The target is a DUF5333 domain-containing protein from Rhodobacterales.

Target sequence: MFKINSTNRLRHAGFGFAILAGLCVGTANASVHGGLSTHKEINEGLTVIAAGEMIQDKCNSITPRMIRAYSFAKSLESMAHQAGYNDKQIEEFVEDKKEKARVKDAARAYLISKGLDPKRAESYCEVGLYEIERNSQIGVLLKAK

Starting antibody Fv, with heavy (HC) and light (LC) chains each numbered sequentially: VH: QVQLQESGPGLVKPSETLSLTCTVSGFPVSKAYWHWVRQAPGKGLEWLGVINRAGRTVYNTPFTSRLTISVDTSKNQFSLKLSSVTAADTAVYYCARRLLQGLDHWGQGTLVTVSS VL: EIVLTQSPDFQSVTPKEKVTITCRASQSVDIFLHWYQQKPDQSPKLLIKHISELMSGIPSRFSGSGSGTDFTLTINSLEAEDAATYYCQQDVSFPFTFGQGTKLEIK

Computed backbone of the complex, before any changes:
């Protein structure tokens, strides 16, 4: 069961949108990413961001809470620095195509477990509204239009 | 190389709308955060606001009623409109990019004078 | 809103001396504190990101330190080309804010 506490919202914003913009770092060394790939809190947080982006991209009636999403992403960046990774290592990790695919797959699996049907576009709105209504870690980063 | 260039009228009358465009070359506007910052003559830097690729904005509190930032991905541009200007809005206006950390690329700046 | 207060506002310094500029935040900015250099009639230039990480092409005489609310920019062995105004800036939360600036002049 994937669980993330959301008690420090002022520290979460904006990180995922710039980092997930599709820059390719496909030549990155996998050994450079080793500890980041297995860091539980960071990867769970990236999964939250990816899930929110999937809902935002497929559901026209749901929009990100940009200030909250920014603060959340900043908290993940801070965790990576506290774990001893520099900016270069973090950039290479989040832009790595394999790591992005792994995080995206986890996000999709979570949303499917909440009722998402990837072949039915309106199911993104249904799951997104469910997450918003229950104030899940994903839901607190989104709002209904 | 990423380059940003501000353009627009250098003189605006009080109560009218200040309008500027930032033209971005060497980088797609869809892949970063785009900011406006201004600097009154002899003064410090003042952050105005930001826009992302989806058109979502955050404005600095004093400007929330007067400021509009927009993006045009087909022209690789983003723009600023500041309505109801006064002499206090006279400043050099900069556009800037935020990719990951800090404002890592800046335009050369354009002076806008608000005078009758 | 996070207020950044720099000290001093102005400093006239002799070449080759060490210069220290401070930035104090009204609340923690974690590691999200950056320094900019603005030479006369030029755009600001990102100098240091995340407290202490020098941007590419910045001379090693520049360094940054601090944590939380108290930060320092240091220039070891000042050179004439370092005459500029220096700004700290936080991007931990919106709105982004700058310090008021510190102007360095060469004696």
């Amino acid at each position: 069961m994937f669980k993330i506490n959301s008690t420090n919202r002022l520290r979460h914003a904006g990180f995922g949108f710039a980092i997930l913009a599709g820059l390719c770092v496909g030549t990155a060394n996998a050994s450079v990413h080793g500890g980041l790939s297995t860091h539980k809190e960071i990867n769970e947080g990236l999964t939250v961001i990816a899930a929110g982006e999937m809902i935002q991209d497929k559901c026209n009636s749901i929009t990100p809470r940009m200030i909250r999403a920014y603060s959340f992403a900043k908290s993940l960046e801070s965790m990576a620095h506290q774990a001893g990774y520099n900016d270069k290592q973090i950039e290479e990790f989040v832009e790595d195509k394999k790591e992005k695919a792994r995080v995206k797959d986890a996000a999709r699996a979570y949303l499917i477990s909440k009722g998402l049907d990837p072949k039915r576009a309106e199911s993104y709105c249904e799951v997104g509204l469910y997450e918003i209504e229950r104030n899940s870690q994903i839901g607190v980063l989104l709002k209904a239009k | 190389q990423v380059q940003l260039q501000e353009s627009g009228p250098g003189l605006v009358k009080p109560s009218e709308t200040l309008s500027l465009t930032c033209t971005v070359s060497g980088f797609p506007v869809s892949k970063a955060y785009w900011h406006w910052v201004r600097q009154a003559p002899g003064k410090g830097l003042e952050w105005l606001g930001v826009i992302n690729r989806a058109g979502r904005t955050v404005y600095n509190t004093p400007f929330t009623s007067r400021l509009t930032i927009s993006v045009d991905t087909s022209k690789n541009q983003f723009s600023l409109k500041l309505s109801s200007v006064t002499a206090a809005d006279t400043a050099v206006y900069y556009c800037a990019r935020r990719l990951l950390q800090g404002l890592d690329h800046w335009g050369q700046g354009t002076l806008v004078t608000v005078s009758s | 809103e996070i207020v950044l207060t720099q000290s001093p506002d102005f400093q006239s310094v002799t070449p080759k001396e060490k210069v220290t500029i401070t930035c104090r935040a009204s609340q923690s900015v974690d590691i999200f504190l950056h320094w900019y250099q603005q030479k006369p009639d030029q755009s600001p230039k990102l100098l240091i990101k995340h407290i202490s990480e020098l941007m590419s092409g910045i001379p090693s005489r520049f360094s940054g330190s601090g944590s939380g609310t108290d930060f320092t920019l240091t220039i070891n062995s000042l050179e004439a080309e370092d005459a500029a105004t220096y700004y700290c800036q936080q991007d931990v939360s919106f709105p982004f804010t700058f310090g008021q600036g510190t102007k360095l002049e060469i004696k």

All structures and binding effects here are model predictions, and experiments might show something different.

## LC D30H

The LC D30H variant was predicted to bind more weakly than the starting design, which remained the current lead. The CDR-L1 aspartate had hydrogen-bonded to target S78, whereas histidine only grazed it. The pose shifted and HC Q101 lost its hydrogen bond to target E77, so the bulkier ring probably disturbed the fit along this helix.

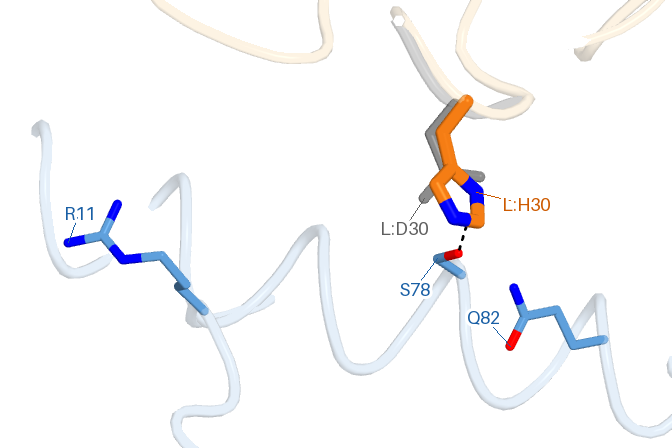
LC D30H with target R11, S78 and Q82; close-ups show old side chains in gray, new ones in orange and target residues in blue. The close-ups each come from a single predicted structure, whose polar contacts are dashed; the description keeps to bonds found in a majority of the models.

## HC L99R

HC L99R made for a far worse predicted binder than the current lead. This CDR-H3 leucine had only brushed target A18, and the variant could not be placed reliably. A long, charged side chain may be unwelcome beside that nonpolar loop, though so slight a contact explains little.

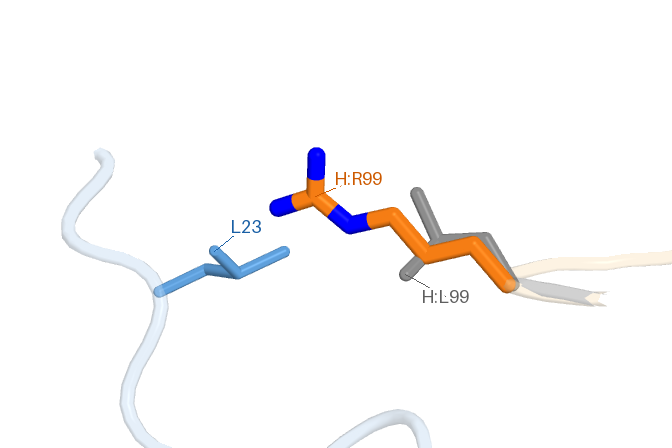
HC L99R overlaid on the earlier pose, with target L23.

## LC F96Y

In the LC F96Y variant, modelled recognition of the target was far poorer. The CDR-L3 phenylalanine had rested against target Y70, and no dependable pose emerged with tyrosine. Since only a hydroxyl was added, the site may lack the room or the partner for a polar group.

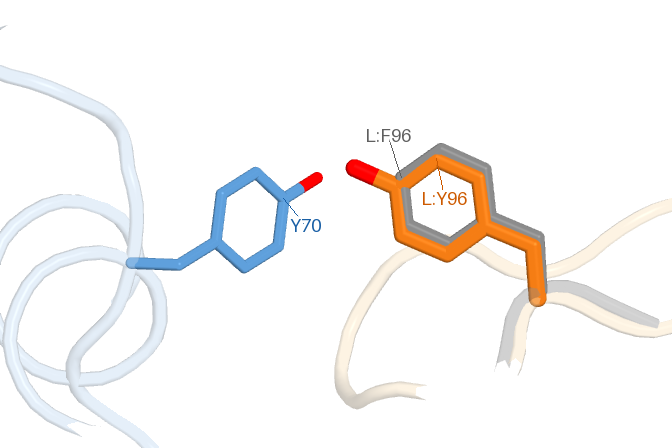
LC F96Y overlaid on the earlier pose, with target Y70.

## HC Y33E + HC L99W

HC Y33E + HC L99W greatly destabilized the computed complex, leaving its geometry uncertain. HC Y33 in CDR-H1 had lain against target G14 and M66 and hydrogen-bonded to the G14 backbone. Glutamate replaced that ring with a charge, while tryptophan added bulk in CDR-H3 near target A18. Either could have been responsible.

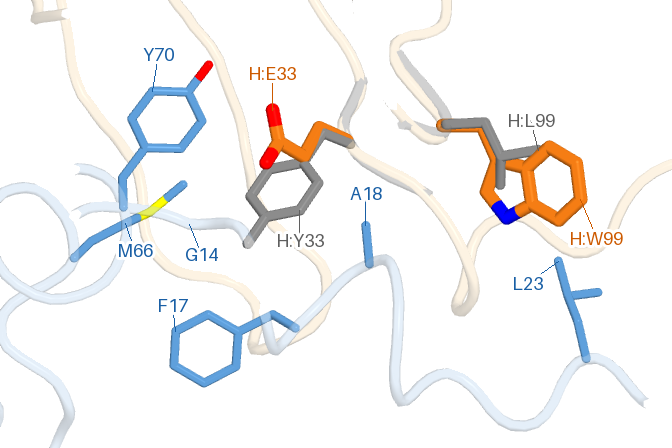
HC Y33E + HC L99W on the earlier pose, with target G14, F17, A18, L23, M66 and Y70.

## HC K31N + LC F32D

Predicted binding of HC K31N + LC F32D was far weaker than that of the current lead, with no trustworthy structure. HC K31 in CDR-H1 had made no steady contact, whereas LC F32 in CDR-L1 had covered target K74, E77 and S78. The pair alone could not show which substitution mattered.

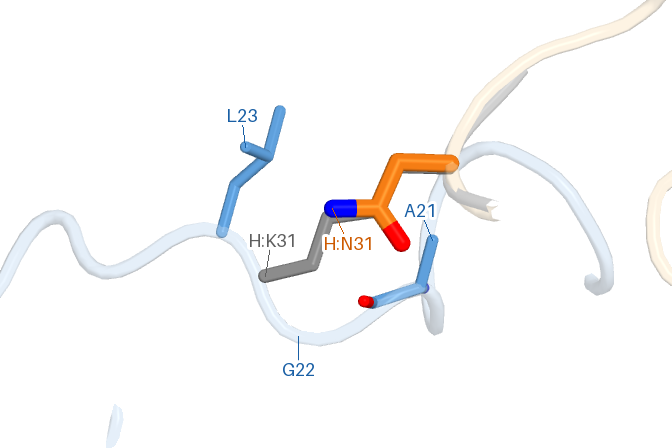
HC K31N overlaid on the earlier pose, with target A21, G22 and L23.

## HC Y33V

HC Y33V gave a much worse binder in the model, and no clear binding mode. Valine is short, β-branched and without a hydroxyl, so it probably could not replace the tyrosine's reach to target M66 or its hydrogen bond to target G14.

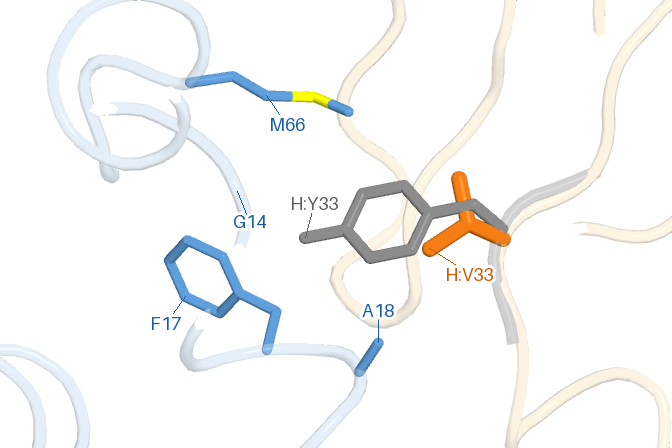
HC Y33V on the earlier pose, with target G14, F17, A18 and M66.

## HC L99Y + LC D91H

With HC L99Y + LC D91H, predicted recognition was much poorer and the pose unresolved. LC D91 in CDR-L3 had formed a salt bridge with target K74 and a backbone hydrogen bond to target Y70. Histidine removed the negative charge, but the larger ring at HC 99, near target A18, may also have contributed.

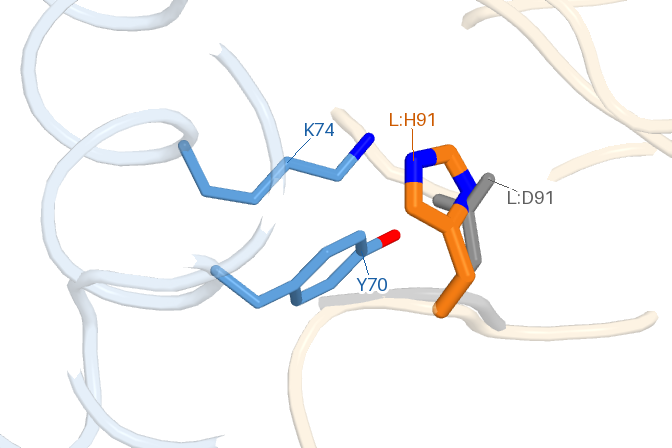
LC D91H overlaid on the earlier pose, with target Y70 and K74.

## LC D91M + LC V92I

LC D91M + LC V92I strongly destabilized the modelled complex, and no reliable arrangement was found. Methionine could not keep the salt bridge to target K74, and isoleucine enlarged a neighbor that had lightly touched target Y70 and K74. Charge loss was again plausible, but not isolated.

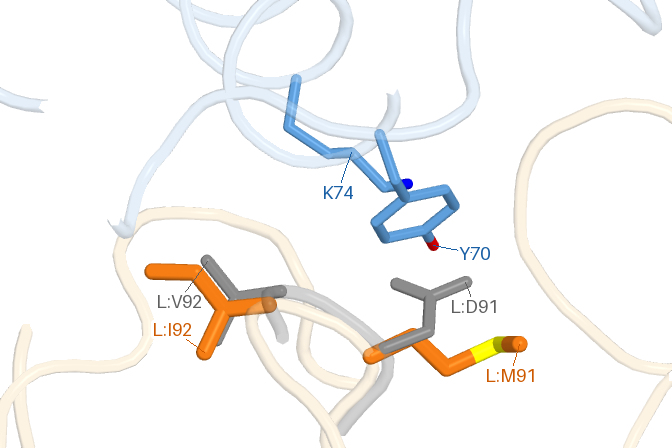
LC D91M + LC V92I on the earlier pose, with target Y70 and K74.

## LC F32D

On its own, LC F32D was predicted to bind far more weakly than the current lead, again without a credible pose. It therefore did not need HC K31N to do harm. Aspartate likely gave up the ring's broad contact with target K74, E77 and S78 while bringing a like charge toward E77.

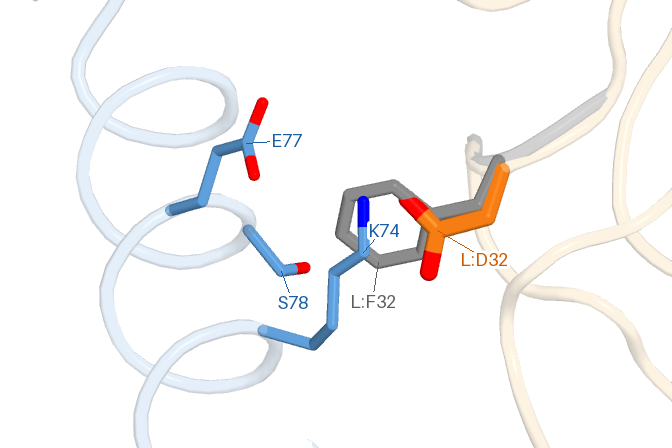
LC F32D on the earlier pose, with target K74, E77 and S78.

## LC D91Y

LC D91Y made for a far worse computed binder, whose placement was uncertain. Tyrosine added bulk and removed the charge that had paired with target K74. Every variant lacking this aspartate fared badly, which suggests that a small acidic residue suits the site.

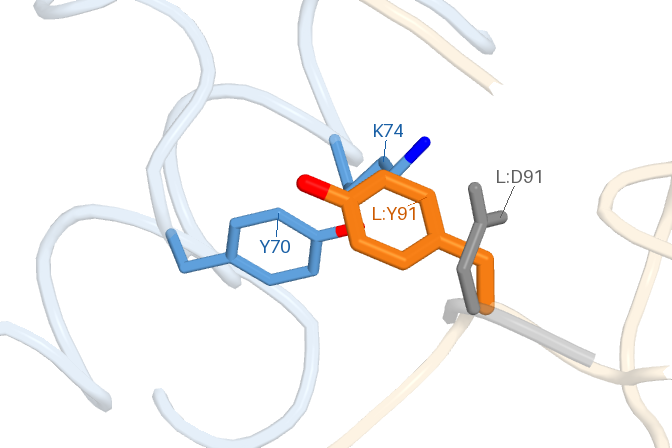
LC D91Y overlaid on the earlier pose, with target Y70 and K74.

## LC S93M

In the LC S93M variant, predicted recognition fell sharply. The serine had only skimmed target Y70, and the variant yielded no firm pose, so the contacts do not explain the loss. Methionine may have crowded the interface or distorted CDR-L3.

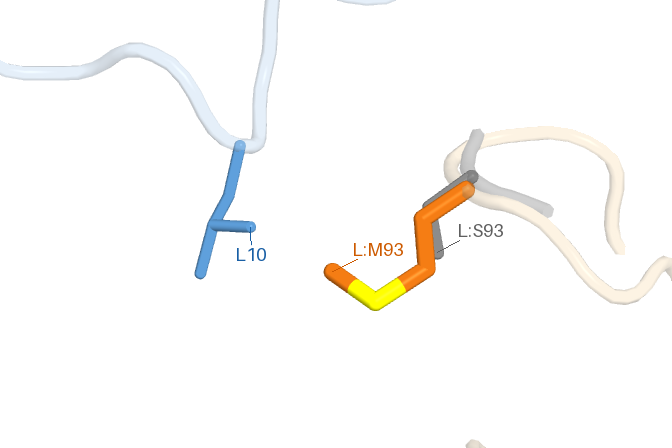
LC S93M overlaid on the earlier pose, with target L10.

## LC F94L

LC F94L stabilized the predicted complex and became the current lead. Leucine kept this CDR-L3 position against target I67 and Y70, and its smaller size may have let the Fv settle differently. As the pose shifted, HC R53 gained a salt bridge with target E95 and HC Q101 met target D87. In exchange, HC Y33 left target M66, HC V58 left target I67, and HC R98 lost its hydrogen bond to target Y70.

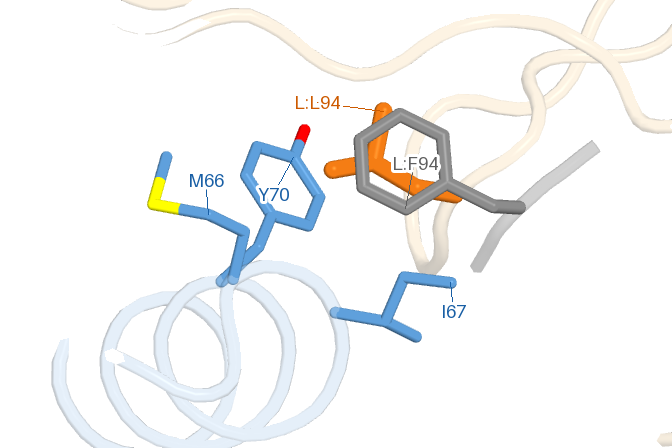
LC F94L with target M66, I67 and Y70.

## HC Y33L on the LC F94L background

Modelled binding of HC Y33L was weaker than that of the current lead, and the substitution was not kept. Neither tyrosine nor leucine held a steady target contact in this background. The variant adopted a different pose, and local contacts do not account for the result.

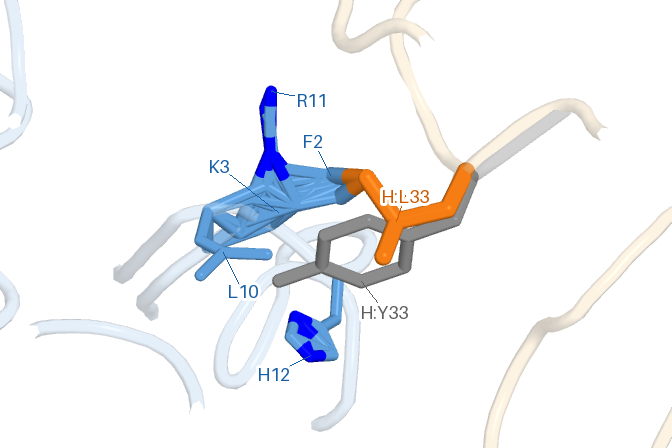
HC Y33L with target F2, K3, L10, R11 and H12, the old binder overlaid on the new pose.

## HC V58I

HC V58I produced a worse predicted binder and was set aside. Both side chains at this CDR-H2 position contacted target M66. The pose shifted, perhaps to accommodate the extra carbon, but the contacts offer no clear cause.

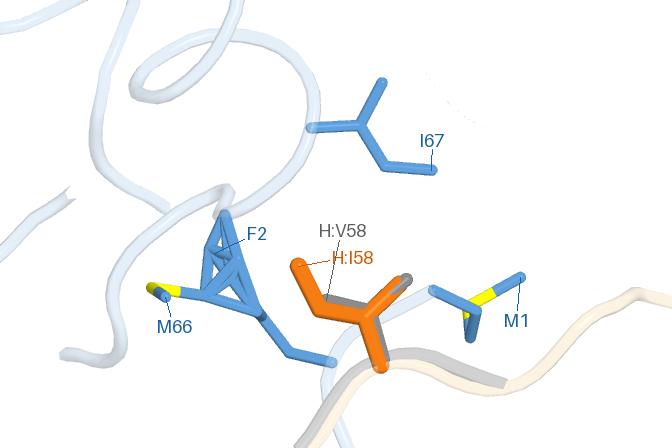
HC V58I with target M1, F2, M66 and I67, the old binder overlaid on the new pose.

## HC R56G + HC R98F

With HC R56G + HC R98F, computed recognition was better, and both joined LC F94L in the current lead. In CDR-H3, phenylalanine settled against target Y70, which the arginine had scarcely reached. In CDR-H2, glycine gave up most of the contact with target P64 and M66. The pose shifted, bringing HC Y33 and HC N52 onto target M66, and HC R53 moved its salt bridge from target E95 back to D57, its starting partner. Aromatic contact or reduced bulk and charge could have helped, but neither substitution was tested alone.

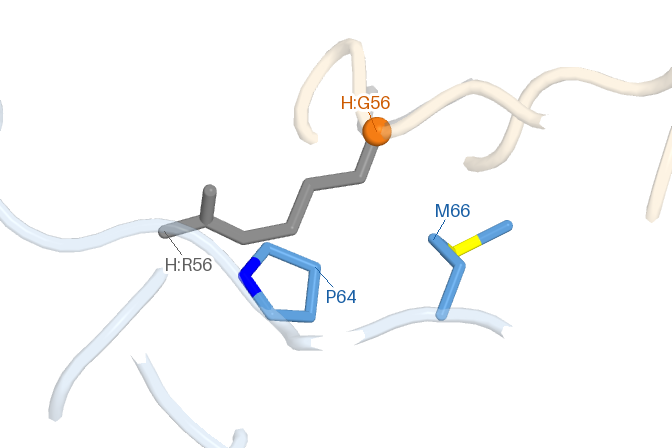
HC R56G with target P64 and M66, the old binder overlaid on the new pose.

## HC Y33L on the triple-substitution background

This time HC Y33L stabilized the modelled complex and was carried forward. Tyrosine had leaned on target M66, whereas leucine engaged target Y70. With a shift in pose, HC N52 gained a hydrogen bond to target Q56, while framework residue LC K49 lost its packing and salt bridge with target D87. The same substitution had hurt before HC R56G + HC R98F, so that pair probably positioned the loop where leucine could find a partner.

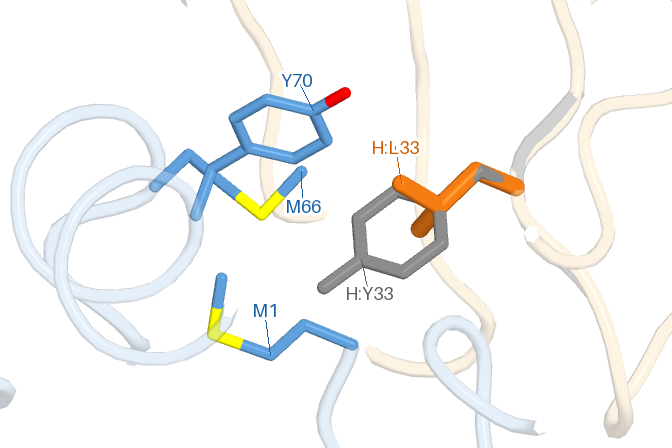
HC Y33L with target M1, M66 and Y70, the old binder overlaid on the new pose.

## The final design and the target's preferences

The best design combined HC Y33L + HC R56G + HC R98F + LC F94L and was predicted to bind far better than the start.

Final sequence: VH: QVQLQESGPGLVKPSETLSLTCTVSGFPVSKALWHWVRQAPGKGLEWLGVINRAGGTVYNTPFTSRLTISVDTSKNQFSLKLSSVTAADTAVYYCARFLLQGLDHWGQGTLVTVSS VL: EIVLTQSPDFQSVTPKEKVTITCRASQSVDIFLHWYQQKPDQSPKLLIKHISELMSGIPSRFSGSGSGTDFTLTINSLEAEDAATYYCQQDVSLPFTFGQGTKLEIK

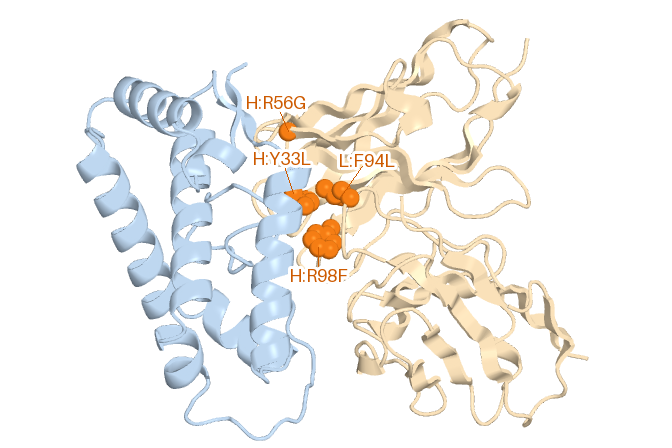
The final complex, with the target pale blue, the binder pale orange and side chains differing from the start as orange spheres.

The predictions favor a nonpolar cluster around target Y70, built from leucines at HC 33 and LC 94 and phenylalanines at HC 98 and LC 96. Beside it, they favor valine at HC 58 against target M66 and I67, aspartate at LC 91 opposite target K74, and an aromatic ring at LC 32 across target K74, E77 and S78. Polar contacts complete the site: LC D30 with target S78, LC H50 with target D87, HC N52 with target Q56, and HC R53 with target D57.

They disfavor losing the acid at LC 91, adding one at LC 32, or placing histidine at LC 30 or arginine at HC 99. The larger side chains tried at LC 93, LC 96 and HC 58 also fared worse. HC 33 depended on context: valine was costly in the starting design, and leucine was favored only once HC G56 and HC F98 were in place.